A minibinder against human NEURL4

The starting design is an 83-residue minibinder that lays its third and fourth helices against a loop-rich surface of human Neuralized-like protein 4 (NEURL4). Every structure and binding effect here is computed rather than measured.

Target sequence: TLEFLENHGKNILLSNGNRTATRVASYNQGIVVINQPLVPQLLVQVRIDFLNRQWTSSLVLGVITCAPERLNFPASACALKRAAWLLRGRGVFHNGLKICEKFGPNLDTCPEGTILGLRLDSSGGLHLHVNGVDQGVAVPDVPQPCHALVDLYGQCEQVTIVNP

Starting binder: SKEDLAKKLIELYKKALELVEKGASEEEIRKLLEEVVKIAEELGDEYLIDFAKLALEAFEKGDLDDLRYYIELALLYAEELLE

Predicted structure:
Amino acid sequence: TLEFLENHGKNILLSNGNRTATRVASYNQGIVVINQPLVPQLLVQVRIDFLNRQWTSSLVLGVITCAPERLNFPASACALKRAAWLLRGRGVFHNGLKICEKFGPNLDTCPEGTILGLRLDSSGGLHLHVNGVDQGVAVPDVPQPCHALVDLYGQCEQVTIVNP
Amino acid sequence: SKEDLAKKLIELYKKALELVEKGASEEEIRKLLEEVVKIAEELGDEYLIDFAKLALEAFEKGDLDDLRYYIELALLYAEELLE
């Protein structure tokens, strides 16, 4: 069963059988990771449950290539550097660089109820799904193994893993 | 104005990189980075605050590679905000 890993950001409280993550303080320290690596047959989906409009930025979605079980998570996903490929706002980022200016929707404007999905294709391409619709390849060749990552950043205070 | 503060922040970050490259005193660099944190907090933008605090933290640890990294991320982000 897909769950959020027990190792997570300091401001996260896990509930609902570790399928729901809530950021209970501040705007950061909200990184969570899915407990199984991505494989081509696996679609990891999360629903945005609660947003706090006090903040202007929102969740970051992506993948991490280092072993997540004992990683000391930074305050925000951008500090993961070479270990991560991140979808944030309108862009795709790796090691601090925007490698794609616009891909898919602007994550900072996704409303509550949006279902966001990640999967690898057979070539190692990372796909984003939005409300069930494949947006195409965000990153063409992600090193494996990798795990799906969500940073409950800024506006995003709660997400829940949902089945396809 | 918020635009004036953002421009000041960019100026201070560029100055910090210069000071690091020429081996300026730790006190001079720390003072500048502390001002950066203050301005970022006044602006209230989550990423500006994060990058500023991460830069200061990297400096306090003596991690110059991380210091440069976070300053460069902050500059890219701040310049996009002004556009």

On binder helix 3, Glu46 rests against the target's Tyr27, Trp55 and Tyr153. Beside it, Tyr47 lies on target Ser57, Arg88 and Tyr153, while Asp50 hydrogen-bonds to target Tyr27, Asn28 and Tyr153. On helix 4, Tyr69 and Leu73 cover the target loop around Gly96, flanked by salt bridges from Asp66 to target Lys81 and from Glu80 to target Lys98. Each step alters the best binder so far, the parent sequence.

Step 1 is Y47M+D50Y, and the predicted outcome for engagement of the target is essentially no change. The binder adopts a different pose, in which neither new side chain keeps a lasting contact. The tie therefore says little about how much Tyr47 and Asp50 contribute in the original arrangement. The parent sequence stays.

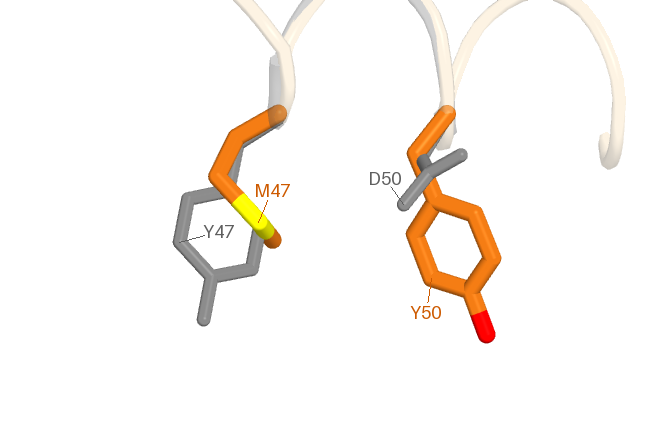
Y47M+D50Y, with the old binder laid onto the new pose, old side chains in gray and new in orange; target residues, blue when drawn, are out of range here. Only one of the repeated predictions is pictured each time, with dashes for its possible hydrogen bonds; the text follows the consensus of the predictions, so the two can differ.

In step 2, the expected effect of A58E+E72K on affinity is severely detrimental. Neither original residue has a steady hold on the target, and the variant cannot be placed reliably, so the contacts do not explain the loss. The pair is dropped.

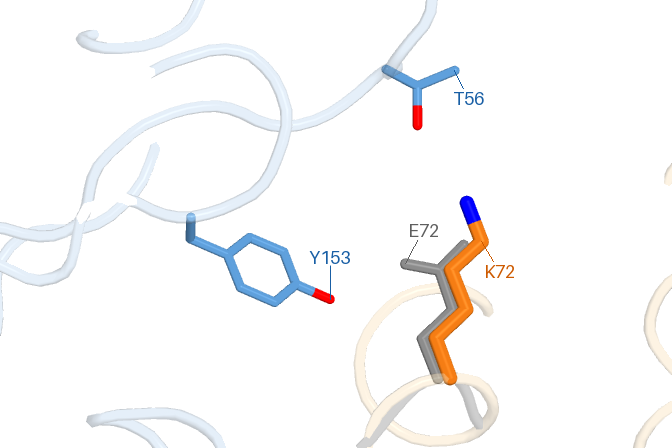
E72K, with the old binder laid onto the new pose and target Thr56 and Tyr153 drawn.

Step 3, E46L+L76M, is predicted to be highly favorable for binding. Leu46 gives up the glutamate's hydrogen bonds to target Thr56 but keeps the packing on Tyr27, Trp55 and Tyr153 and the backbone bond to Tyr153. A leucine plausibly suits these aromatic rings because it covers them without burying a charge. Met76 brushes target Phe93, Gly96 and Lys98, where leucine grazed only Gly96. Elsewhere some packing is traded, and binder Tyr69 and Tyr77 gain hydrogen bonds to the target's Leu80 backbone and Arg88, respectively. Neither substitution can be credited alone, and both enter the parent sequence.

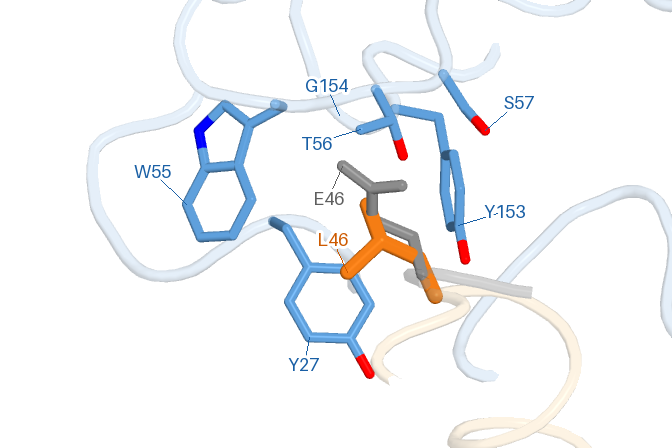
E46L among target Tyr27, Trp55, Thr56 and Tyr153.

For step 4, Y47E+Y69T+E80W, the computed outcome is a large loss of engagement. In the parent sequence, Tyr47 lies against target Cys78, Arg88 and Tyr153, Tyr69 bonds to the backbone of target Leu80 and Asn95, and Glu80 pairs with target Arg88 and Lys98. The variant has no trustworthy pose. Removing two rings and a paired charge probably strips away too much, though the blame cannot be divided.

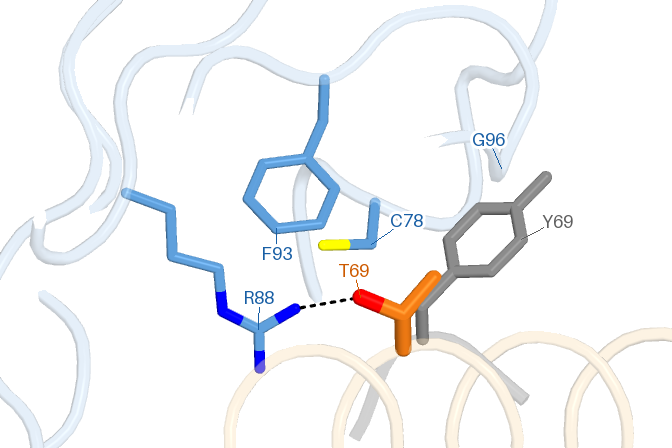
Y69T, with the old binder laid onto the new pose and target Cys78, Arg88, Phe93 and Gly96 drawn.

The modelled effect of step 5, Y69D+Y77W+E80Y, on affinity is strongly detrimental. Asp69 forms a salt bridge with target Lys81 but loses the tyrosine's bonds to the target backbone. Trp77 still leans on target Arg88 without hydrogen-bonding to it, and Tyr80 only skims target Lys98 in place of the salt bridges. The new ion pair apparently cannot repay these losses, and the parent sequence from step 3 stands.

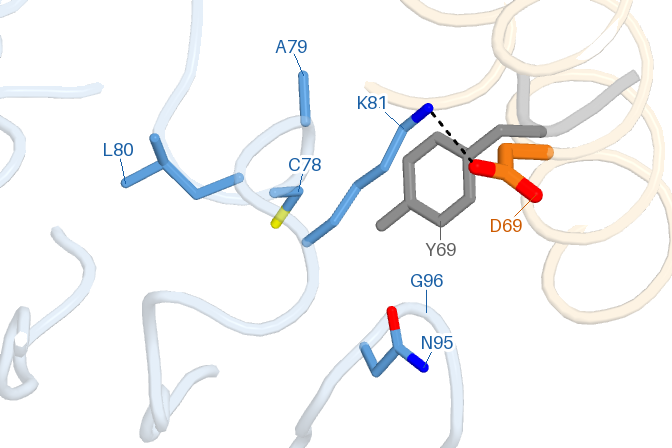
Y69D near target Leu80, Lys81, Asn95 and Gly96.

Step 6, F51Y+A58E+K61R+E72Q, is favorable for predicted binding. Phe51 sat on target Cys78 and Ala79; Tyr51 keeps Cys78 and adds a hydrogen bond to Arg88, which a phenylalanine ring cannot offer. The other substituted positions make no sustained contact before or after. Nearby bonds shift too, with binder Asp50 exchanging target Asn28 for Ser76. The new hydroxyl is the most tempting explanation, but it is not tested alone. All four substitutions are carried forward, including A58E, which was part of the losing pair in step 2.

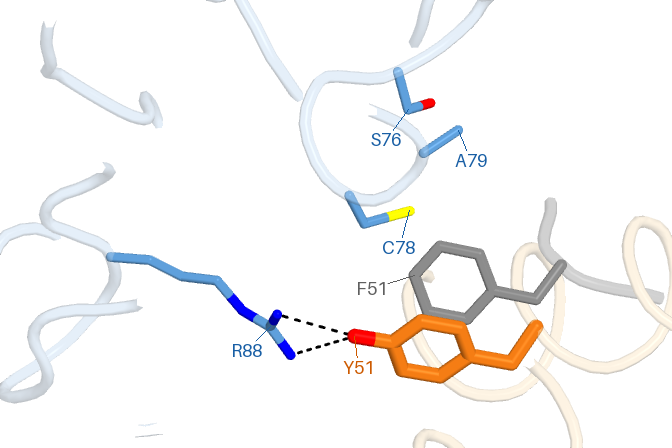
F51Y beside target Ser76, Cys78, Ala79 and Arg88.

Step 7, V20L+Q72K, leaves predicted engagement about where it was. Neither position holds the target in either version, and the pair is not kept. This variant contains both Glu58 and Lys72, so the damage in step 2 seems to depend on the surrounding sequence.

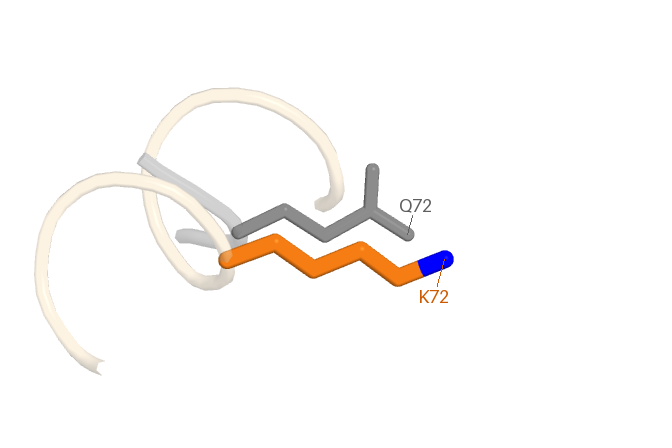
Q72K, with no target residue near enough to draw.

From step 8, V36I+Q72K, no appreciable effect on affinity is expected. Position 36, on binder helix 2, stays out of the interface, as does position 72. Binder Tyr47 picks up a hydrogen bond to target Arg88 without evident benefit, and the parent sequence is unchanged.

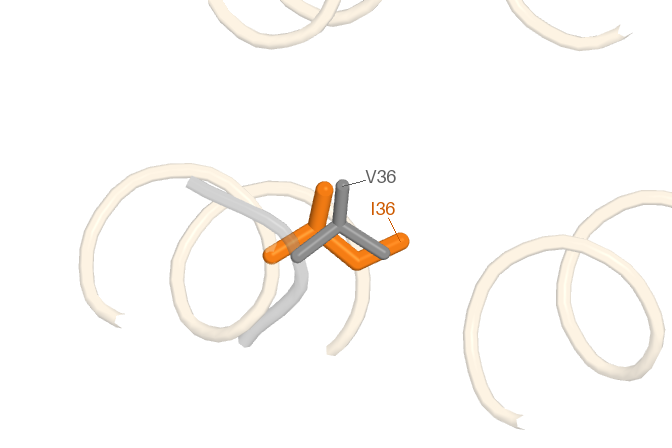
V36I, with no target residue in drawing range.

Step 9, E42Q+E79K, is computed to be neutral for binding and is set aside. It removes two negative charges and adds a positive one, but neither the old nor the new side chains have a regular partner on the target.

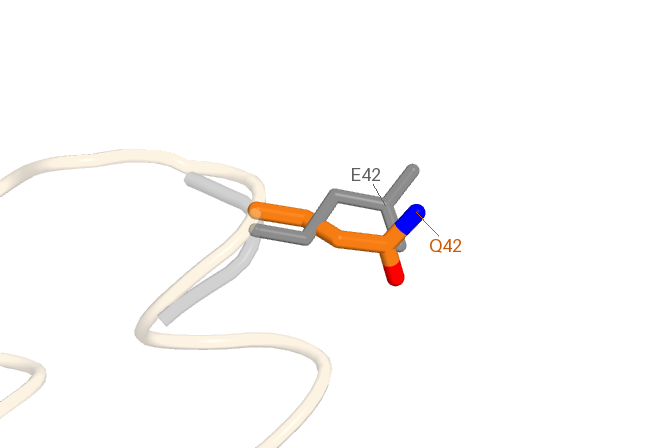
E42Q, with no target residue close enough to show.

The predicted outcome of step 10, V36I+E42K+E79K, is again no real change in engagement. These positions remain outside the interface, although binder Asp66 now also packs against target Lys81. The larger shift toward positive charge brings no clear advantage and is not retained.

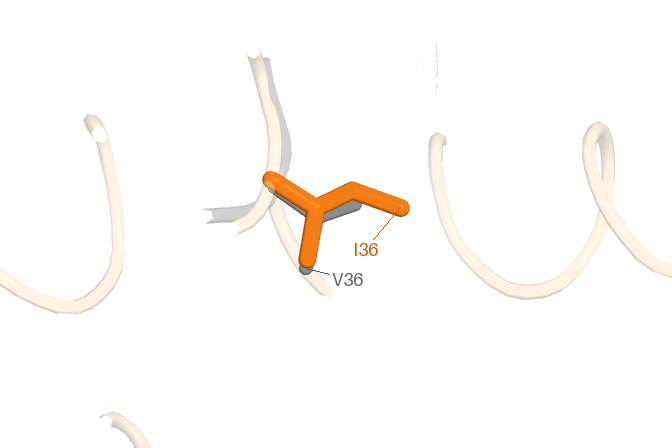
V36I, with the target too distant to appear.

In step 11, the expected effect of D66Y on affinity is detrimental. The tyrosine lies against target Lys81 but cannot replace the aspartate's salt bridge, and binder Tyr69 loses its packing on that lysine. Binder Glu58 takes up an ion pair with Lys81, while the like-charged binder Arg61 also comes close. The lysine appears better served by an acid at position 66, and Asp66 stays.

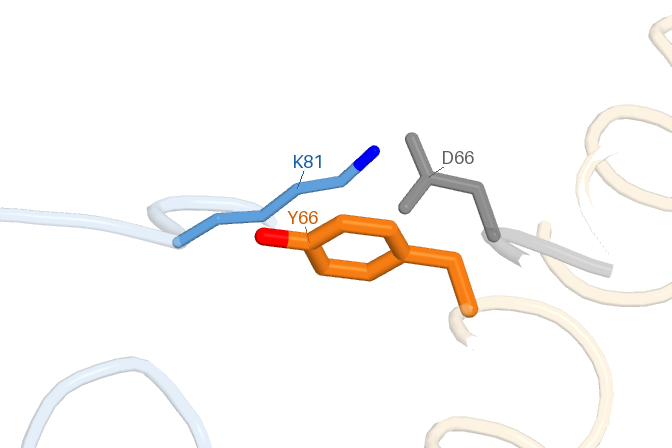
D66Y next to target Lys81.

Step 12, E42K+E83K, is predicted to be slightly favorable for binding. Neither position 42 nor the binder's C-terminal residue makes a persistent contact before or after, so the interface offers no explanation. A longer-range electrostatic effect is possible, though a similar charge shift made no difference in step 10. Both substitutions join the parent sequence.

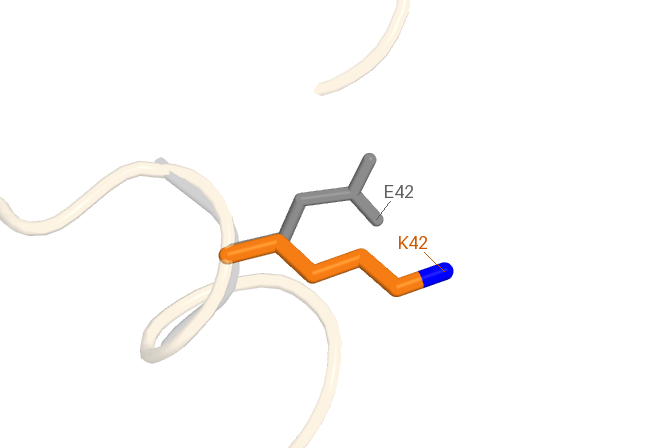
E42K, with no target residue near enough to include.

For step 13, D45Q, the modelled outcome is a large loss of engagement. Asp45, in the binder loop before helix 3, only grazes target Thr56. Glutamine packs against it, and the backbone of binder Gly44 gains a hydrogen bond there. On helix 4, however, Tyr69 trades its bond to the target Asn95 backbone for packing on Leu97, while Tyr70 and Leu73 let go of target Ala79 and Gly96. Closer contact at the loop may shift the binder at the expense of that helix. The substitution is discarded.

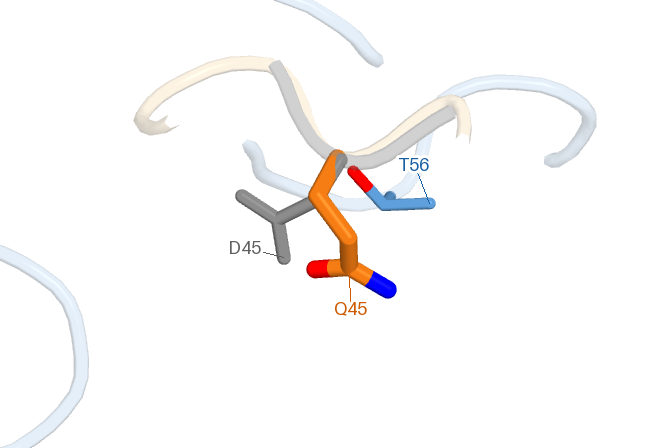
D45Q beside target Thr56.

In step 14, the computed effect of D45Y on affinity is detrimental, though less so than that of glutamine. Tyrosine likewise settles on target Thr56, and the Gly44 bond appears again. Binder Tyr70 and Leu73 again lose their packing, and Glu80 loses its salt bridge to target Lys98. Since the larger residue does less harm, bulk alone is an unlikely cause; the aspartate's charge, or its ability to cap the start of a helix, may matter. Asp45 stays.

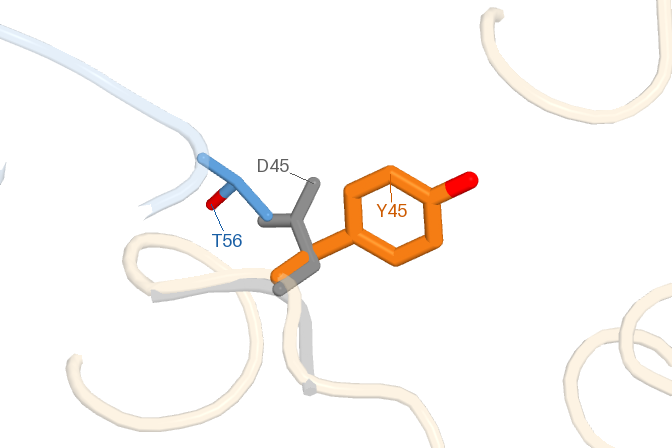
D45Y beside target Thr56.

The best design is the parent sequence from step 12, carrying E42K+E46L+F51Y+A58E+K61R+E72Q+L76M+E83K. It is predicted to bind far better than the starting design, and its interface is modelled with confidence.

Final binder: SKEDLAKKLIELYKKALELVEKGASEEEIRKLLEEVVKIAEKLGDLYLIDYAKLALEEFERGDLDDLRYYIQLALMYAEELLK

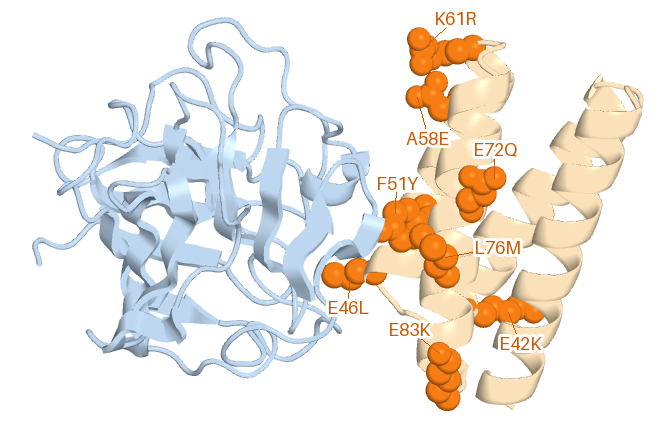
The final complex, with the target in pale blue, the binder in pale orange and side chains that differ from the start as orange spheres.

The predictions favor a binder whose helix 3 combines nonpolar packing with well-placed hydrogen bonds. That means leucine at 46 against target Tyr27, Trp55 and Tyr153, and tyrosines at 47 and 51 that cover target Cys78 and bond to Arg88. Asp50 bonds to target Tyr27, Ser76 and Tyr153 in this pose. The support for Leu46 and Tyr51 comes from combined substitutions, and positions 47 and 50 were replaceable in a different pose.

On helix 4, they favor acids at 66 and 80 facing target Lys81 and Lys98, and a tyrosine at 69 reaching the target Asn95 backbone. Tyr70, Leu73 and Met76 supply packing on target Ala79, Gly96 and Leu97, respectively. The predictions disfavor trading those acids for aromatics, and combinations that shorten Tyr69. They also disfavor replacing Asp45 with side chains that gain contact with target Thr56 while helix 4 loses its own. Substitutions away from the interface mostly change little, although their effect can depend on the rest of the sequence.